# Mutating a nanobody against a PadR family regulator

A tyrosine projecting from a helix marked the centre of the site studied here, on a PadR family transcriptional regulator from a Clostridiaceae bacterium. The binder was a nanobody (VHH), and both chains are numbered sequentially, without an antibody numbering scheme. All structures, and all judgements of stronger, weaker or unchanged binding, came from computation rather than measurement.

Target sequence: MYDTLVTLKRGLTEILALRLLLEGDQYGYQFVRLIRERSEGKVSLTEGALYTTLYRLEAAGHVTSEDTLVGLKRRRRYYKISDQGRQYAADEIKKYERLSEGVMAVLHYKPKSKSAK

Starting nanobody: QVQLVESGGGLVQPGGRLRLSCAASGFTFSSAVMQWYRQSPGTERELVAAIGPSEGWTDYGDSVKGRFTISRDNAKTTVYLEMNSLKPEDTATYYCSANEDDAEYWGRGTQVTVSS

Structure prediction before any mutation:
């Protein structure tokens, strides 16, 4: 049983991750939690999907990462947006906002009734 | 025909150890992020460990606190989970997972039971 929101994820994961990074540096677990909380459960992503997206963003120079120790034995992966990444994020979020408006216009379109066949 | 086949589960006593294996085929293993998740009945599935494709970076869930180690062997297309100091709360079905680009694959799971 697939969640419909999981099916819509390629560009969505990237945009959401970048948006959170614009707010500040993030540990990997914070992305999944924050996305679920802010979407009121309507958007749910696996850690694997997020890690793959962050790996791709890092390879493109938009994000950097490092491993940090939290406590004595816990290692966590920590992500930061680069200056290049900030510009990329702003542009891609704007494109997505425009796309989303268009999608909603299609979904909410009310066709006229036909009086004859 | 992607396959992820977990093995190595079983019944162990508290404080014991197990090594899980996940044999993978049907995708480009060396470029995939590999993970272990676990789930007990009535709970949400949770991340146990993840390992990256190129640099061998790892990440772990809070509940395992340095007791588990994920590793991979790209030549054998296999990912491992070394589990030490096992506790009753580690009892769960353990799933191998792979992410190749935006494709996400799951194994059928292997049961780990830690008797109290």

In the starting model, binder residues L47, A50, W57 and D59 surrounded that tyrosine, target Y51, while CDR3 reached toward target T46, R10 and R56. Each variant was built on and compared with the template, the best design up to that point.

## D59S

Binder D59, in CDR2, packed against target Y51 and hydrogen-bonded to it. With serine in its place, the variant ranked far worse. No reliable complex could be modelled, suggesting that the shorter, neutral side chain could not take over the carboxylate's role.

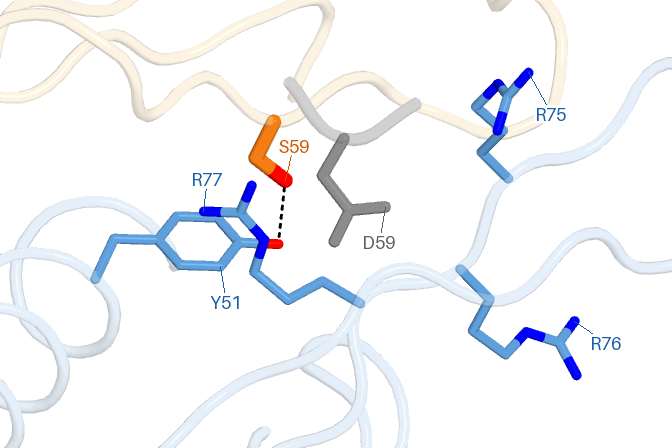
D59S beside target Y51 and R75 to R77, with the old side chain in gray, the new one in orange and target residues in blue. Dashes in these pictures mark polar contacts in a single prediction; the discussion ignores those that don't recur across predictions.

## E104D

E104, in the binder's CDR3, lay against target T46 and formed a hydrogen bond with it. Shortening it to aspartate left predicted affinity about the same, and the template was kept. D104 made both contacts, so either acid appeared able to reach the threonine.

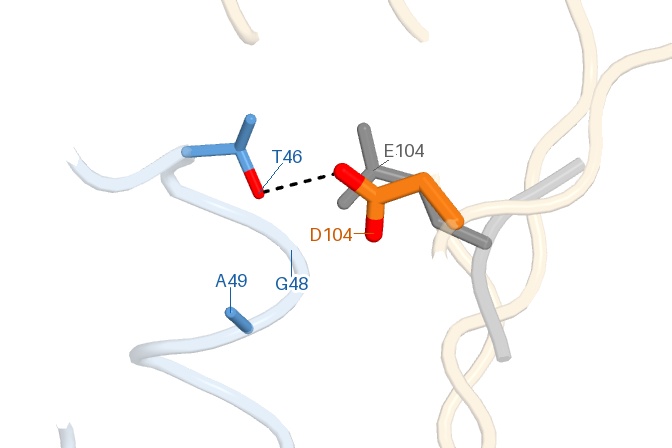
E104D with target T46, G48 and A49.

## A103N

The neighbouring CDR3 residue, A103, had no consistent contact with the target. The asparagine variant came out ahead in the prediction and became the template. N103 formed no lasting contact either, and binder K65 stopped packing on target R74. The contacts did not clearly explain the gain.

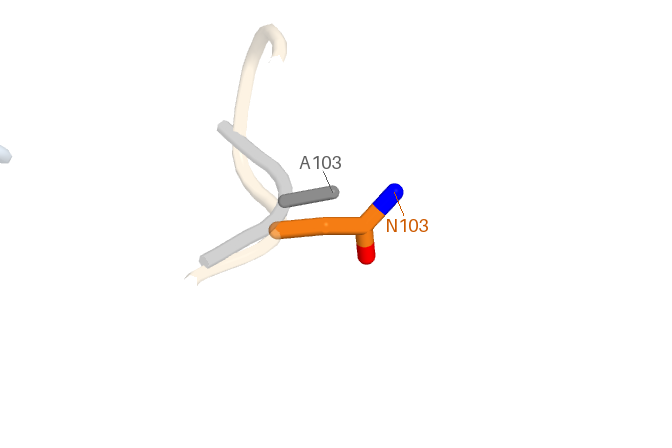
A103N, with no target residue near enough to be drawn.

## D59S on the A103N template

The serine mutation was repeated on the new template, where binder D59 still packed against and hydrogen-bonded to target Y51. Predicted affinity was much lower. Again no dependable pose emerged, so the need for more than a serine here held in both backgrounds.

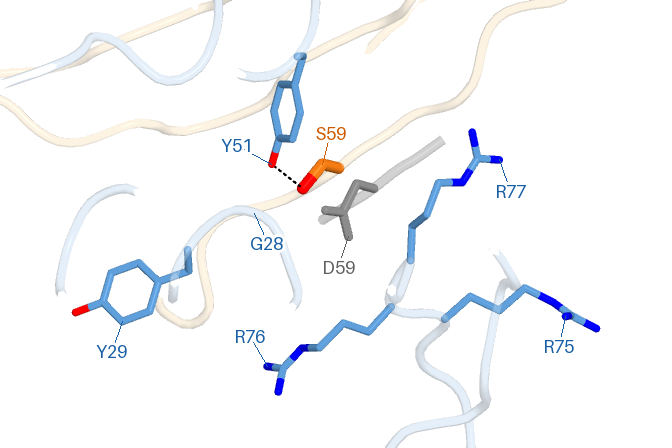
D59S near target G28, Y29, Y51 and R75 to R77.

## V33A+P53D+D102N

Binder V33 (CDR1) grazed target Y51 and T52, and P53 (CDR2) rested on target Y55. D102 (CDR3) packed against target V6 and R10 and formed salt bridges with R10 and R56. The triple variant fell far behind in the prediction. It gave no trustworthy pose, and the cost could not be divided among a smaller side chain, a lost proline and a neutralized charge.

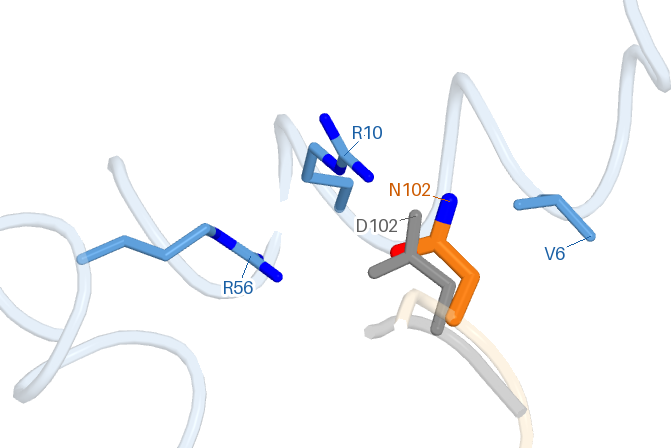
D102N with target V6, R10 and R56, the variant overlaid on the template's pose.

## D101V

In the template, CDR3 residue D101 formed salt bridges with target R10 and R56. Replacing it with valine ranked worse. V101 offered only a backbone hydrogen bond to R56, and binder D102 also lost its bridge to that arginine. A nonpolar side chain probably left this basic patch poorly compensated.

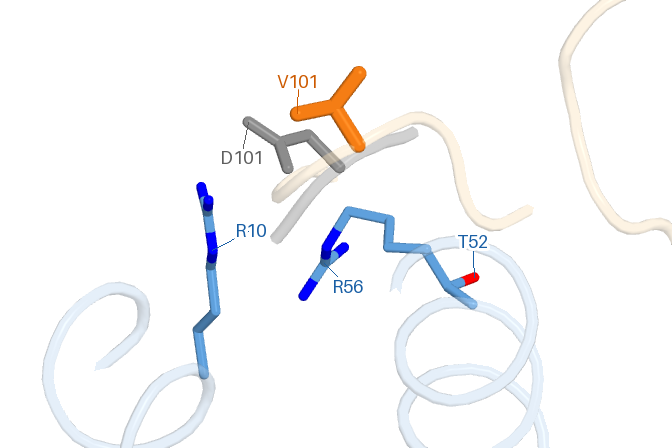
D101V with target R10, T52 and R56.

## V33H+P53W+D59Q

These mutations replaced the binder's V33, which brushed target Y51 and T52, its P53, which lay on Y55, and its D59, which hydrogen-bonded to Y51. Predicted affinity was far lower. The complex could not be modelled with confidence. Crowding by the two new rings or loss of the acid could each have contributed.

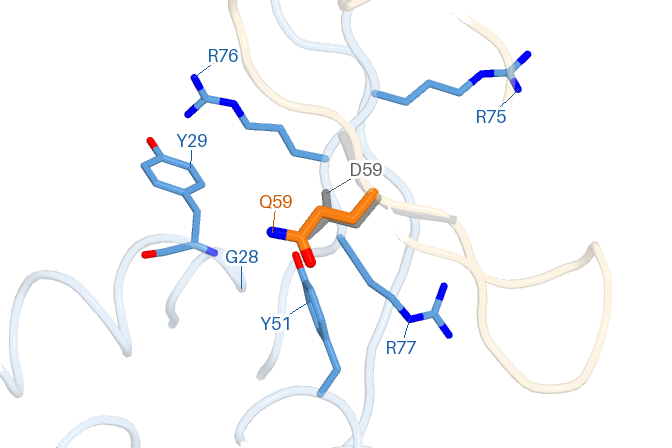
D59Q near target Y51 and R75 to R77, the variant overlaid on the template's pose.

## E55R+D59I+E104D

Binder E55, in CDR2, had no regular target partner, whereas D59 and E104 hydrogen-bonded to target Y51 and T46, respectively. The combination ranked far worse and yielded no credible pose. Since E104D alone had been neutral, suspicion fell on the isoleucine, whose side chain cannot hydrogen-bond, and on the charge reversal at 55.

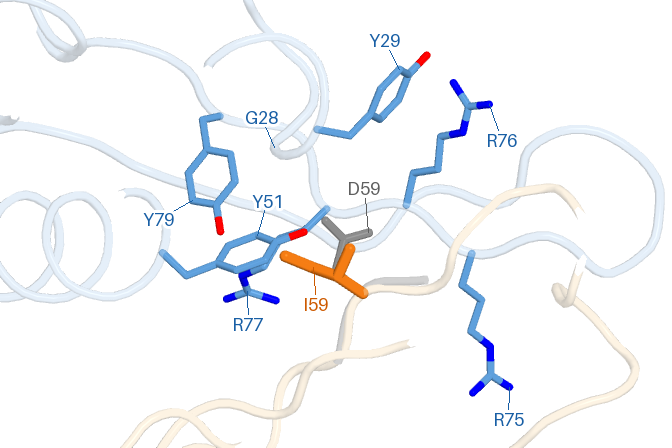
D59I near target Y51, R77 and Y79, the variant overlaid on the template's pose.

## D102Y

Binder D102 touched target V6 and R10 and paired its charge with R10 and R56. With tyrosine there, predicted affinity was higher, and the variant became the template. Y102 packed against target K9, R10, A49, T52 and T53, and hydrogen-bonded to both the side chain and backbone of T53. Elsewhere, binder V33 settled onto Y51 and T52, and Q35 gained a hydrogen bond to the target backbone as Y37 lost its own. A ring filling the space between two helices, anchored by its hydroxyl, apparently outweighed the lost salt bridges.

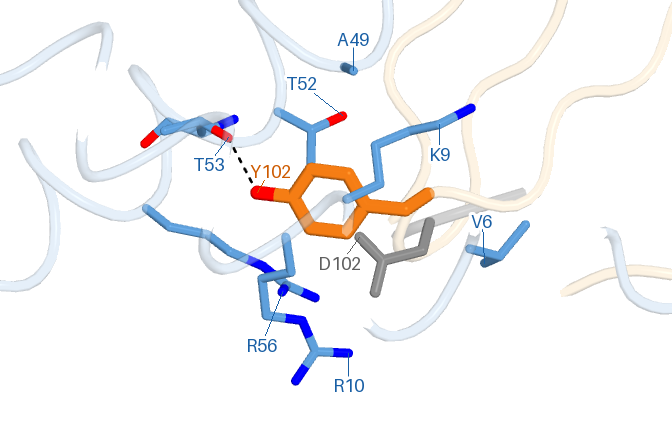
D102Y among target K9, R10, A49, T52, T53 and R56.

## D59E+Y102L+N103L

In this template, binder D59 engaged target Y51 and the backbone of R77, Y102 occupied its niche beside T53, and N103 only skimmed V6. The variant came out far behind in the prediction. The pose shifted, and E59 formed a salt bridge with target R77 and a hydrogen bond to Y79 but no longer hydrogen-bonded to Y51. L102 contacted only R10, while L103 reached target Y2. The new contacts evidently did not replace the old ones, although no single mutation could be blamed.

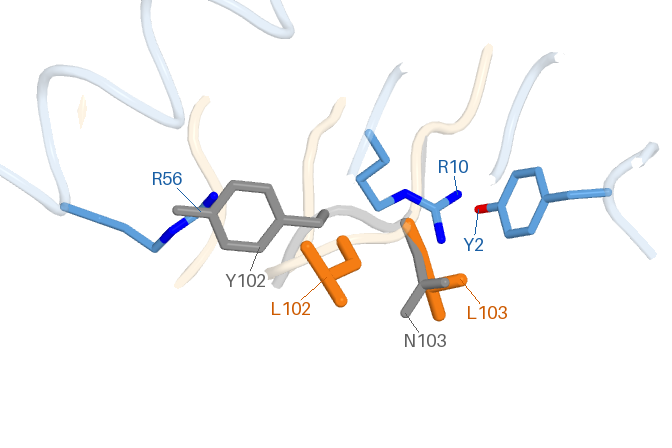
Y102L+N103L with target Y2, R10 and R56, the old binder overlaid on the new pose.

## P53F+G56A+Y102L

Binder P53 sat against target Y55, G56 (CDR2) made a backbone hydrogen bond to R77, and Y102 was anchored to T53. Mutating all three ranked far worse, and no convincing pose was found. Proline and glycine both shape loops, so CDR2 may have been distorted, but the tyrosine's contacts were removed at the same time.

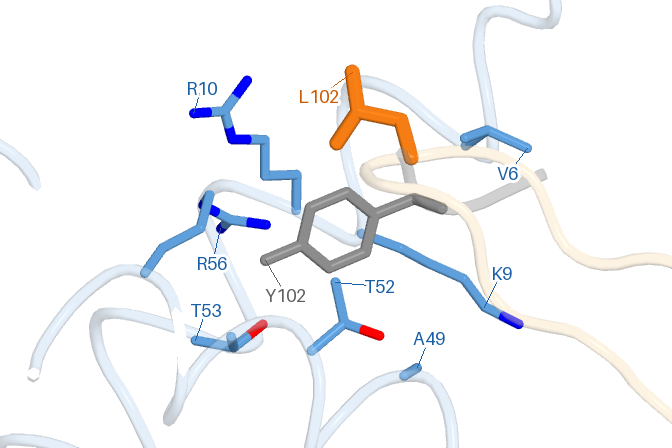
Y102L among target K9, R10, A49, T52 and T53.

## Y102G

This mutation removed the binder side chain that packed between target K9, R10, A49, T52 and T53. Predicted affinity was much lower. G102 scarcely reached R10, and in CDR2, W57 lost its contacts with target E58 and Y79. As a single mutation, it supported the inference that the tyrosine helped seat the whole nanobody, though glycine's flexibility may have added to the loss.

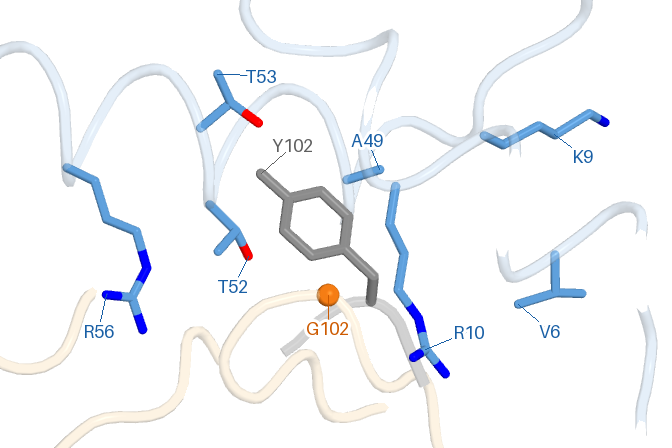
Y102G among target K9, R10, A49, T52 and T53.

## G52V+S54D+T58S

All three binder positions lay in CDR2. G52 had no persistent target contact, S54 lightly touched target Y55, and the backbone of T58 hydrogen-bonded to R77. The variant ranked better and became the template. V52 and D54 both packed on Y55, and D54 hydrogen-bonded to it, while the hydrogen bonds from binder positions 56, 58 and 59 to R77 disappeared. Fuller coverage of Y55 was a plausible source of the gain, but the mutations were not tested separately.

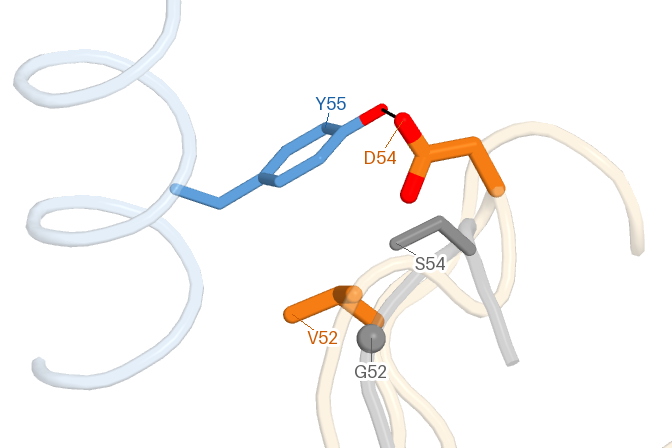
S54D and G52V beside target Y55.

## P53N

Binder P53, now flanked by V52 and D54, still rested on target Y55. The asparagine variant finished far behind in the prediction. N53 made only marginal contact with Y55, D54 lost its hold on that residue, and binder L47 came away from Y51. The proline probably both supplied packing and held its neighbours in position.

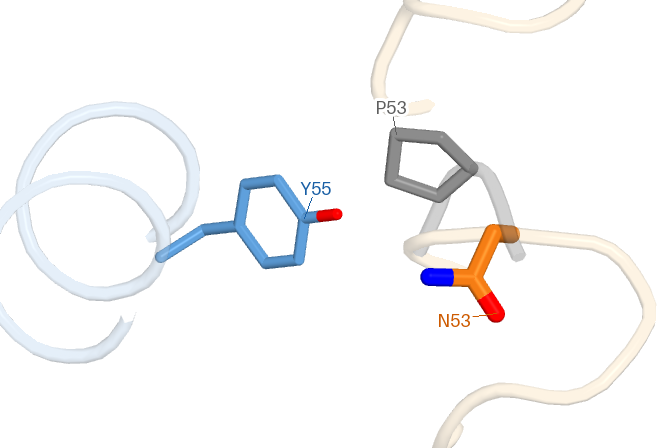
P53N beside target Y55, the old binder overlaid on the new pose.

## V33F+V52G+Y102D

Binder V33 packed on target Y51 and T52, V52 on Y55, and Y102 on R10, A49 and T52, with a hydrogen bond to T53. Predicted affinity was lower for the variant, which returned 52 and 102 to their starting residues. In a shifted pose, F33 extended to Y55 and D102 recovered its salt bridges, but G52 lost contact and binder W57 left target L54 and Y55. The result was consistent with the earlier gains, without isolating the phenylalanine's effect.

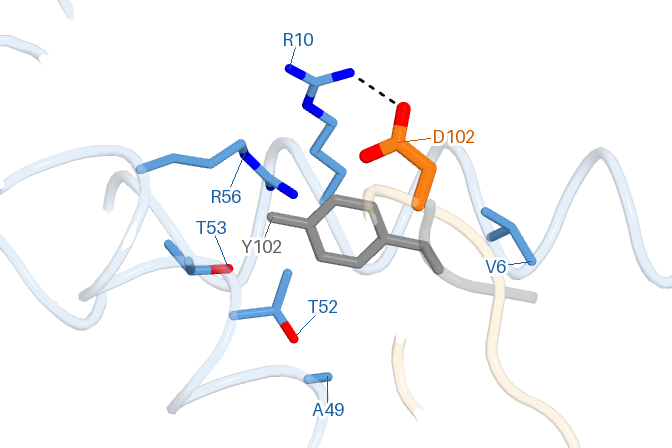
Y102D among target R10, A49, T52, T53 and R56.

## P53I

Here binder P53, which packed against target Y55, was exchanged for isoleucine. The variant ranked far worse. The pose moved, I53 had no stable target contact, and binder L47 and W57 lost their packing on Y51 and Y55, respectively. Because a nonpolar replacement fared poorly just as a polar one had, proline's backbone constraint probably mattered more than hydrophobicity alone.

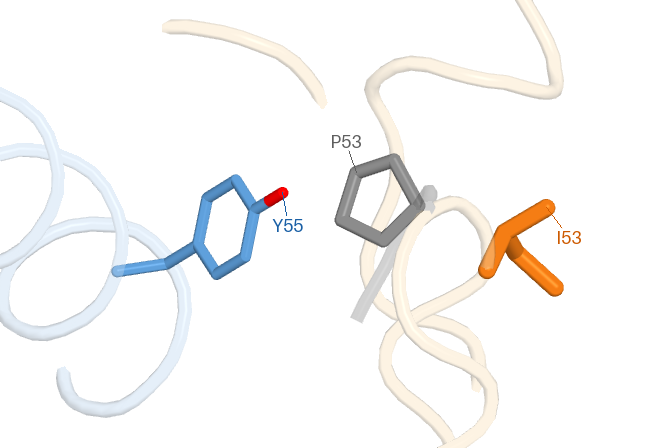
P53I beside target Y55.

## The best design and what the target wants

The best design carried G52V+S54D+T58S+D102Y+A103N. It ranked far better than the starting nanobody, and its interface was predicted with confidence.

Final nanobody: QVQLVESGGGLVQPGGRLRLSCAASGFTFSSAVMQWYRQSPGTERELVAAIVPDEGWSDYGDSVKGRFTISRDNAKTTVYLEMNSLKPEDTATYYCSANEDYNEYWGRGTQVTVSS

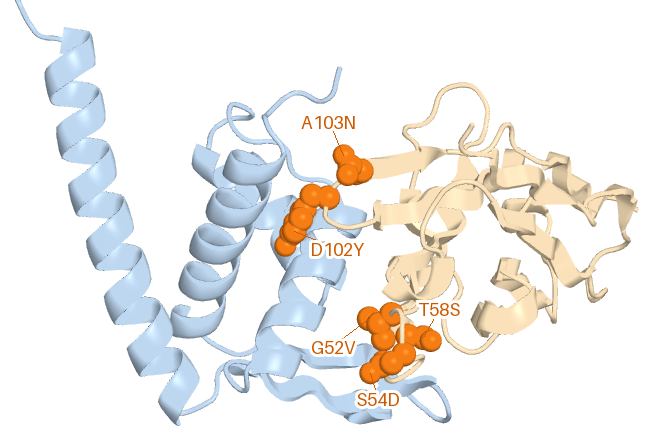
The final complex, with the target in pale blue, the binder in pale orange and the side chains that differ from the start as orange spheres.

The predictions favored a binder that enclosed two target tyrosines. Y51 was covered by binder V33, L47, A50 and W57 and hydrogen-bonded by D59. Y55 was met by V52, P53, D54 and W57. Aspartate at 59 and proline at 53 appeared least replaceable, since every variant that altered either ranked far worse, including the single mutants.

In CDR3, the predictions favored tyrosine at 102, to pack against target R10, A49 and T52 and hydrogen-bond to T53, and aspartate at 101 to pair with R56. Either acid served at 104, opposite target T46, and asparagine was preferred to alanine at 103 for unclear reasons. The changes to avoid were those that removed the acid at 59 or 101, replaced the proline at 53, or stripped the ring from 102.